The surface this binder covers is a patch of helices and adjoining loops, where charged side chains sit among hydrophobic ones. It belongs to an HTH cro/C1-type domain-containing protein, and the binder is a nanobody. Every structure and binding outcome here is computed rather than measured.

Here is the target: MKMFNPPHPGEIIADSLEELGLGIRDLARALNVAPSTVQRLVSCKAAVTPEMAIKLSQVLGSSPRLWLKLQETYSLDKAEKTVDISKLTPLFKSAHVSHT

And here is the starting nanobody: EVQLVESGGGLVQPGGSLRLSCAASGFFFEYSTMYWVRQAPGKGLEWVSEIKNDGSDTKYPQSVRGRFTISRDNAKNTLYLQMNSLRPEDTAVYYCAKIRYILGPDDYKLARFVRGQGTLVTVSS

Predicted structure:
């Protein structure tokens, strides 16, 4: 099945908590942050910062780079749907920028 | 364990309407992107709709755009599909679904598709 919206890292965090049988307060305690910080993250109201990526990698696993890449992919996809580039003119000639 | 139970299917004439419901339990519904998919007789699964965790972003393929509306009630852990202007080609078993992400030891490992048992919608005169 093909997805049109890449998942926010918060959805992965929520699924991880369910797999562990843990809740928001358990993760907040493990991350040494306020429960509201975790709440905003799992509800997709806050981005994963580099500090949070490091903490998530220690607590849930994977690497800080993976957590940041997930956030980057999500944020870029959202921005591409809303940012208007029709009035932006390249400063380099098109032959110089021939590869994406 | 993830449980998804669809209901609201039935026999309806072309041009009619149905409202499907999906009762969700065993996971954090309020943080999950949810989907409707369908399987027509003798066909593979077809994606029908997608809704973000807070209901703010919905997506539809061209085949149902303007006729179907996905919605959710996070307080009731319930997903809905309002189907209007139904056509015979909409005849299918409809499933509510989620993608469960499993974090691996080195990297993101694999998404697993989870669905209910489905509810049959038959559009026929």
């Amino acid at each position: 099945m093909k997805m049109f919206n890449p998942p926010h890292p918060g959805e992965i965090i929520a699924d991880s908590l369910e797999e562990l049988g843990l809740g928001i307060r358990d993760l907040a305690r493990a991350l040494n942050v306020a429960p509201s910080t975790v709440q905003r993250l799992v509800s997709c109201k806050a981005a994963v910062t580099p500090e949070m990526a490091i903490k998530l990698s220690q607590v849930l696993g994977s690497s800080p780079r993976l957590w940041l890449k997930l956030q980057e992919t999500y944020s870029l996809d959202k921005a591409e749907k809303t940012v208007d580039i029709s009035k932006l003119t390249p400063l380099f000639k098109s032959a110089h920028v021939s590869h994406t | 364990e993830v449980q998804l139970v669809e209901s609201g299917g039935g026999l309806v004439q072309p041009g009619g309407s149905l409202r499907l419901s999906c009762a969700a339990s065993g996971f954090f519904f309020e943080y999950s992107t949810m989907y409707w998919v369908r399987q027509a007789p003798g066909k593979g699964l077809e994606w029908v709709s997608e809704i973000k965790n807070d209901g703010s972003d919905t997506k539809y393929p061209q085949s149902v755009r303007g006729r179907f509306t996905i919605s959710r009630d996070n307080a009731k852990n319930t997903l809905y599909l309002q189907m209007n202007s139904l056509r015979p080609e909409d005849t299918a078993v409809y499933y509510c679904a989620k993608i469960r992400y499993i974090l691996g030891p080195d990297d993101y490992k694999l998404a697993r598709f989870v669905r209910g048992q489905g509810t049959l919608v038959t559009v026929s005169s």

Residues are numbered sequentially along each chain, not by an antibody scheme. Each mutant is made from, and compared with, the best design so far, which we call the template.

We begin with F27Y in CDR1 and Y108F in CDR3, a change predicted to be neutral for binding. Either ring at 27 only grazes the target's E18. Position 108 loses its packing against the target's I12 and L66, and binder F113 leaves target M1, at no apparent cost.

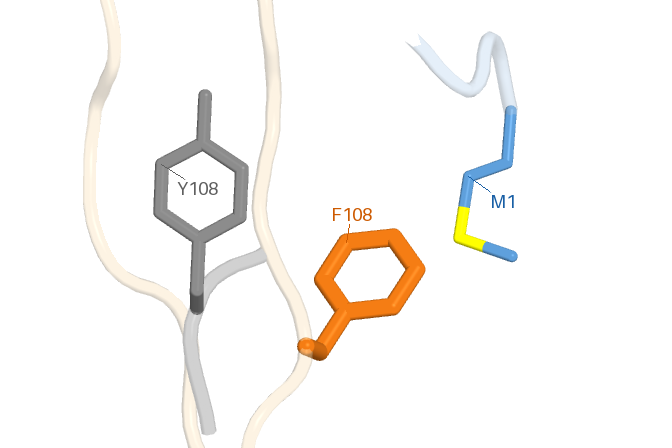
Y108F and target M1, with the old binder laid onto the new pose, the old side chain gray, the new orange and the target blue. In every panel, a dashed line is a polar contact in that particular model; the text follows the consensus of the predictions, so the two can differ.

The Y108S mutant, set against the template, is modelled as an equivalent binder. Serine gives up the target's I12 and L66, while neighbouring binder K109 reaches target L70. The ring at 108 seems dispensable.

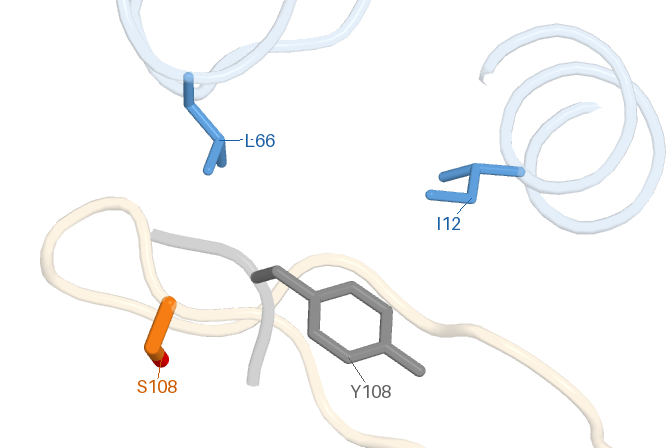
Y108S with target I12 and L66.

There is reason to expect that F113I, in CDR3, makes binding neither stronger nor weaker. Isoleucine rests against the target's M1 as phenylalanine does, one hydrophobic group standing in for another. Binder F28 also slips off target L17.

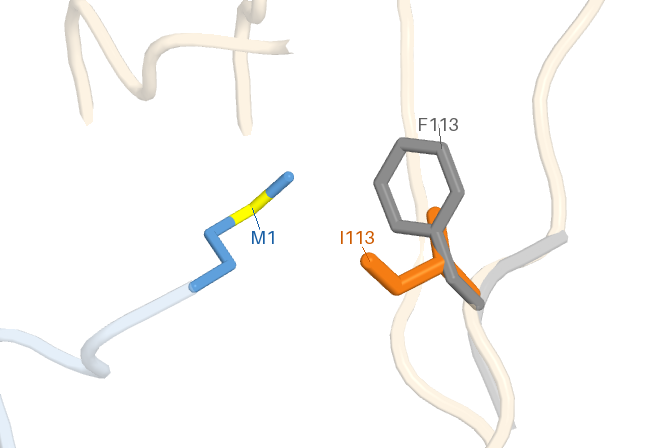
F113I beside target M1.

I flag Y31I with Y108F as predicted to bind more loosely than the template. In CDR1, Y31 lies against the target's A14, I24, V42 and S43 and hydrogen-bonds to Q39. The mutant cannot be placed reliably, but since Y108F is tolerated earlier, suspicion falls on Y31I.

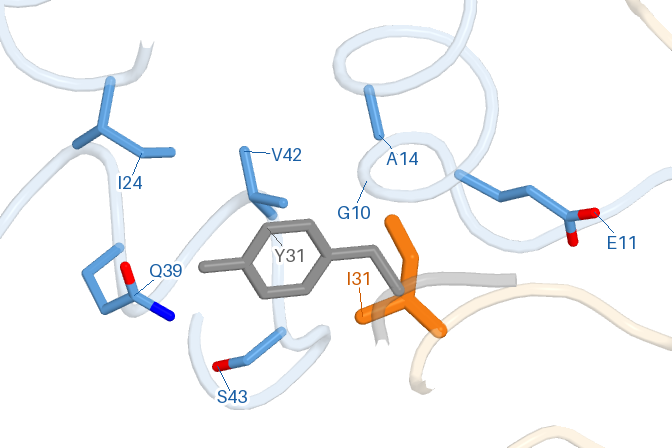
Y31I with target A14, I24, Q39, V42 and S43.

The T33P and D57L change is predicted to hurt binding badly. In the template, T33 hydrogen-bonds to target E11 through backbone and side chain, and D57, in CDR2, bonds to target N5. Proline can donate neither of threonine's bonds, a plausible cause, though we have two edits and no dependable pose.

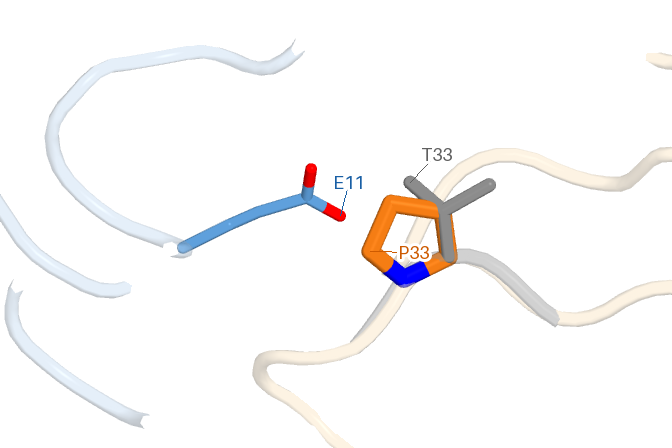
T33P and target E11, with the mutant laid onto the template's pose.

The F28R and F113Y mutant is computed to match the template. In CDR1, position 28 trades packing against the target's L17 and E18 for a backbone hydrogen bond to E18, while tyrosine at 113 keeps target M1. The starting design remains our template.

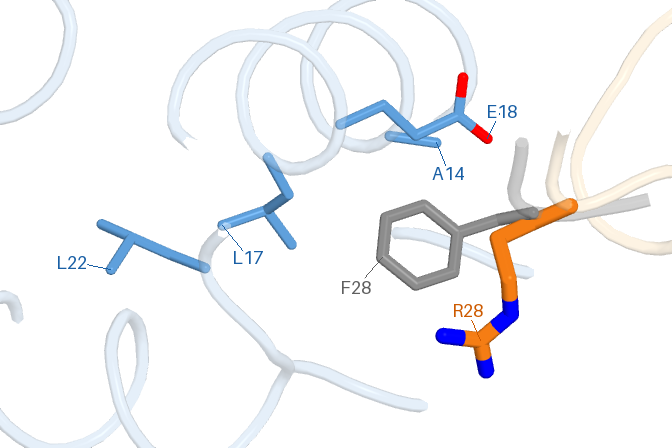
F28R with target A14, L17, E18 and L22.

We can expect K109V, in CDR3, to make binding much stronger. Lysine has no settled partner, whereas valine nestles against the target's I12, L66 and L70. A compact, uncharged side chain presumably suits these hydrophobic helix residues. Nearby, binder D107 gains a hydrogen bond to target S63, although binder R100 loses its salt bridge to target E19. This mutant becomes the template.

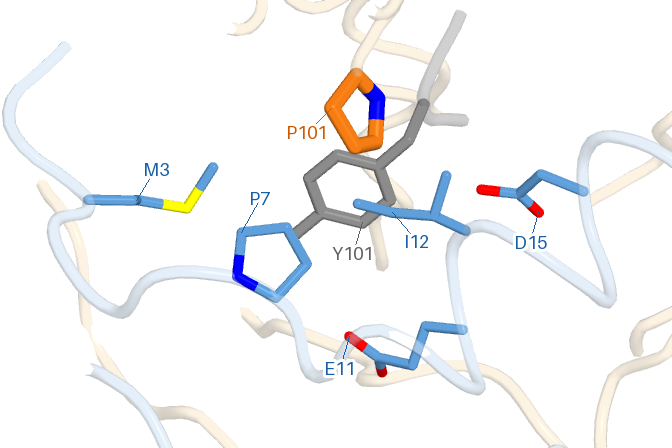
K109V with target I12, L66 and L70.

For K59R with Y101S, the prediction is far looser binding. Arginine at 59, in CDR2, gains a hydrogen bond to target N5. Serine at 101, in CDR3, keeps the backbone bond to target D15 but sheds tyrosine's packing against P7, E11 and I12. That lost packing is the likelier culprit, though the edits are not separated.

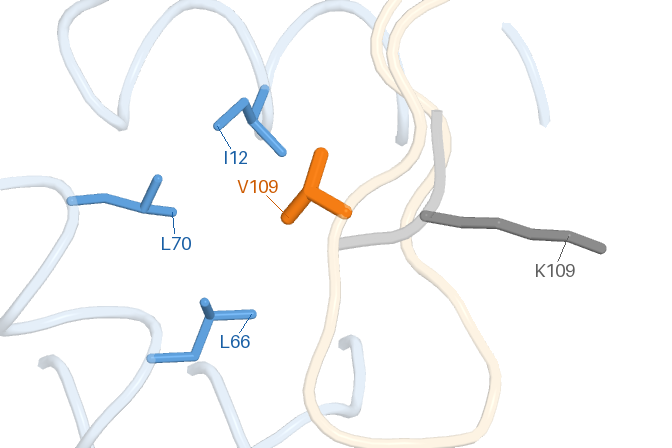
Y101S with target P7, E11, I12 and D15.

The K52N and Y108S change helps predicted binding. K52, in CDR2, only brushes the target's N5 and P6, as Y108 does its L66, and neither replacement holds a lasting contact. Binder L103 shifts from the target's G61 and S62 toward I12, but the contacts do not clearly explain the gain. Both edits enter the template.

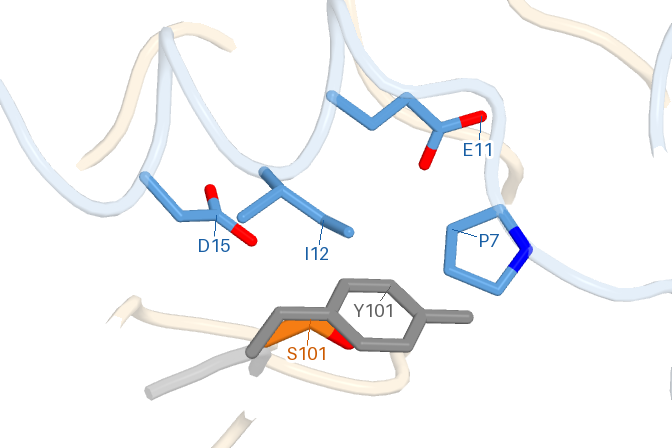
K52N with target N5, P6, P7 and Y74.

Set against this template, the L103M and D107V mutant is a weaker binder in the model. In CDR3, leucine touches the target's I12, L60 and W67, while methionine retains only W67. Valine cannot reproduce aspartate's hydrogen bonds to target S63. Either loss could matter.

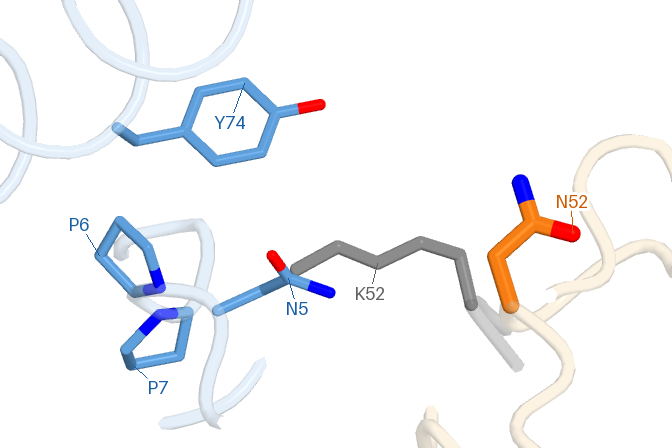
L103M and D107V with target I12, L60, S63 and W67.

There is reason to expect that Y31R weakens binding. Arginine still lies along the target's A14, I24 and V42, but loses S43 and the hydrogen bond to Q39. This lone edit suggests that a flexible, charged chain is a poor substitute for tyrosine's ring and hydroxyl.

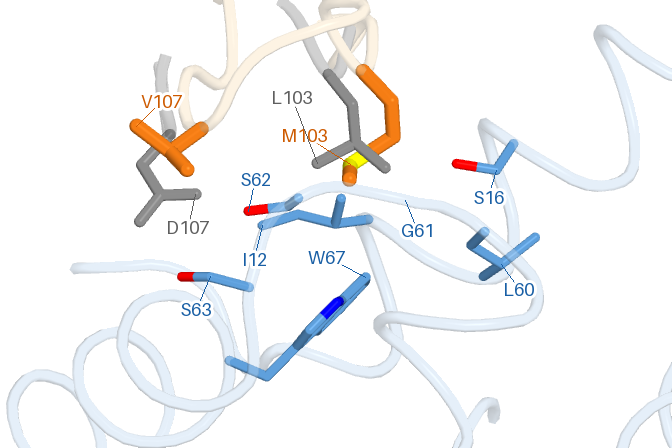
Y31R with target A14, I24, Q39, V42 and S43.

I flag Y31F with S32T as looser than the template, by prediction. Phenylalanine preserves the packing but lacks the hydroxyl that bonds to target Q39, and position 32 skims target E11 either way. That points to the hydroxyl, although S32T may contribute, and binder R100 also loses a salt bridge to target E18.

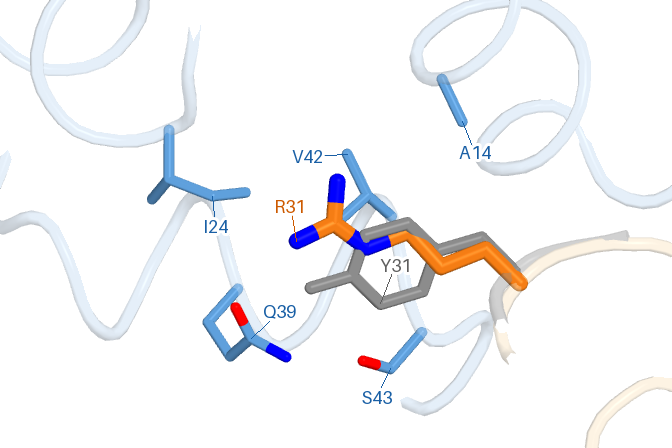
Y31F and S32T with target E11, A14, I24, Q39, V42 and S43.

The K59E and R100K change is computed to help binding. The binder's K59 sits near the target's K81, positive against positive. Glutamate makes a salt bridge there and hydrogen-bonds to target N5, while binder D57 pairs with target K78. Lysine at 100 gives up arginine's bridge to target E18. The charge reversal is the likelier source of the gain, and both edits go into the template.

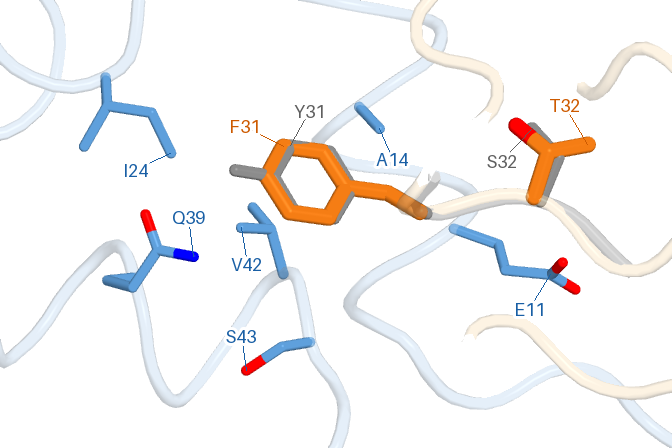
K59E with target M1, K2, N5 and K81.

The K100L mutant is predicted to bind as well as the template. Leucine leans on the target's D15, which lysine hardly reaches, yet the added contact brings no evident benefit. We keep lysine.

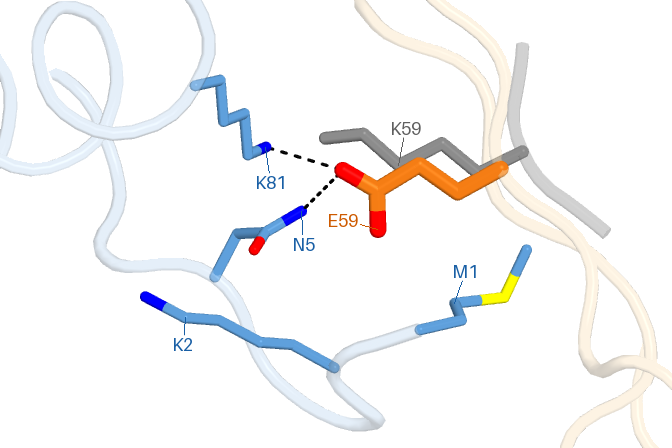
K100L beside target D15.

We should expect Y31D with L103V to make binding much weaker. Aspartate keeps only the target's V42, losing A14, I24 and the Q39 bond, and puts a charge beside hydrophobic residues. The shorter valine holds target W67 and meets S62, but misses I12 and L60. Both sites may contribute to the drop.

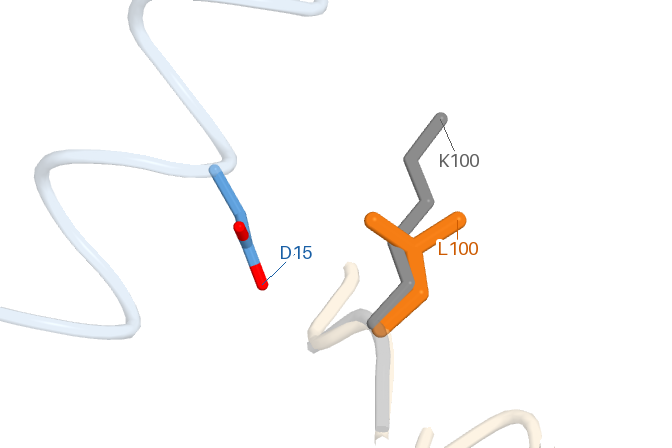
L103V with target I12, L60, S62 and W67.

For F28Y with Y101I, the model flags far looser binding. Tyrosine at 28 loses target A14 but adds a hydrogen bond to the backbone of L22. Isoleucine at 101 keeps the target's P7, I12 and D15 but loses E11, and binder L103 and V109 both shed packing. Perhaps the Y101 ring helps seat CDR3, though F28Y may share the blame.

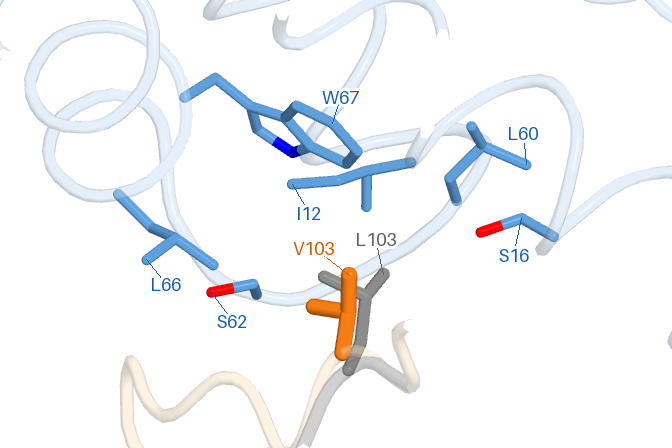
Y101I with target P7, E11, I12 and D15.

The D54Y and K98Y change hurts predicted binding. In CDR2, D54's salt bridge to target K45 becomes mere packing. In CDR3, K98's bridge to target D15 gives way to glancing contact with D15 and E18. Aromatic bulk apparently does not make up for the lost charge pairs.

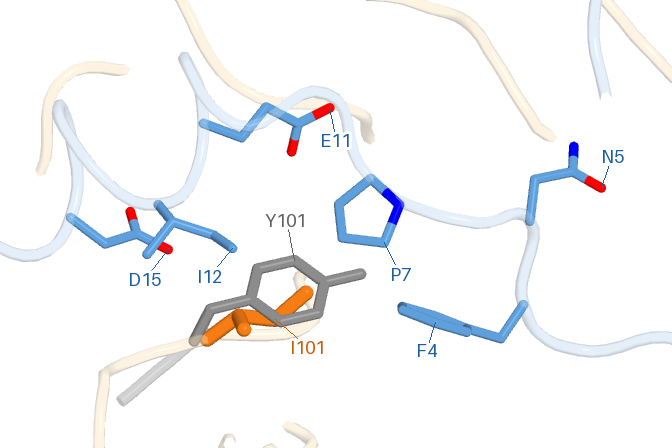
D54Y with target S43, C44 and K45.

One correction to that sequence is needed: I have omitted the seventh mutant, made from the starting design between F28R with F113Y and K109V, so the captions from K109V onward each belong to the following figure. D57I with Y101P is expected to weaken binding. No reliable pose emerges, but isoleucine cannot make D57's bond to target N5, and proline lacks both Y101's aromatic ring and a backbone donor for target D15.

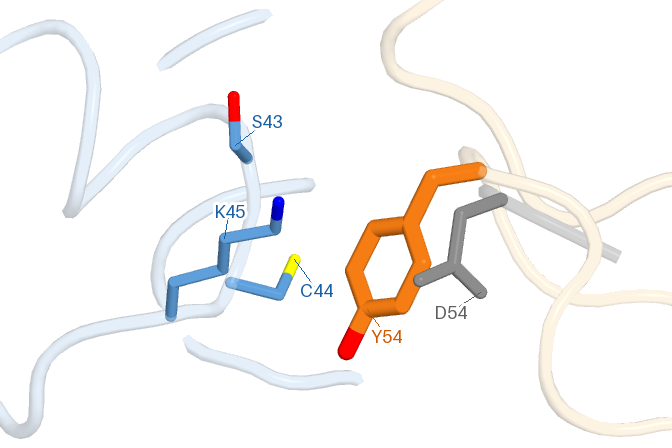
D54Y with target S43, C44 and K45.

The best design overall carries K52N, K59E, R100K, Y108S and K109V, and is predicted to bind far better than the start: EVQLVESGGGLVQPGGSLRLSCAASGFFFEYSTMYWVRQAPGKGLEWVSEINNDGSDTEYPQSVRGRFTISRDNAKNTLYLQMNSLRPEDTAVYYCAKIKYILGPDDSVLARFVRGQGTLVTVSS

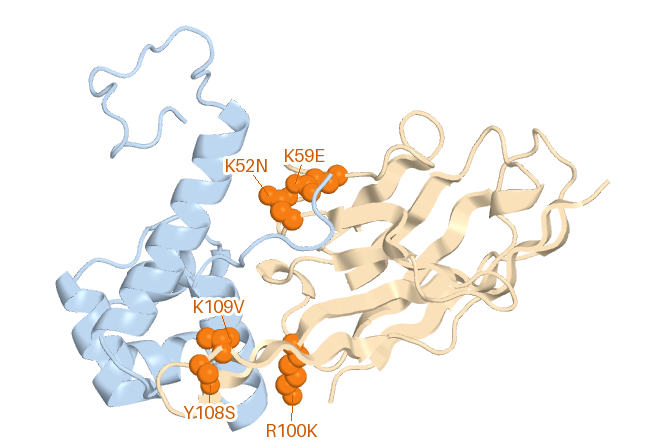
The final complex, target pale blue and binder pale orange, with side chains that differ from the start as orange spheres.

So what does this target want? The predictions favor tyrosine at binder positions 31 and 101, one reaching the target's Q39 and the other covering its P7, E11 and I12. They favor leucine at 103 and valine at 109 against the hydrophobic patch around target I12, with hydrogen bonds from binder T33 and D107. They also favor opposite charges, with binder D54, E59 and K98 facing target K45, K81 and D15, though much of this rests on paired edits. Binder positions 100, 108 and 113 look tolerant. What they disfavor is replacing either tyrosine, putting proline where the backbone forms hydrogen bonds, and trading salt bridges for bulk.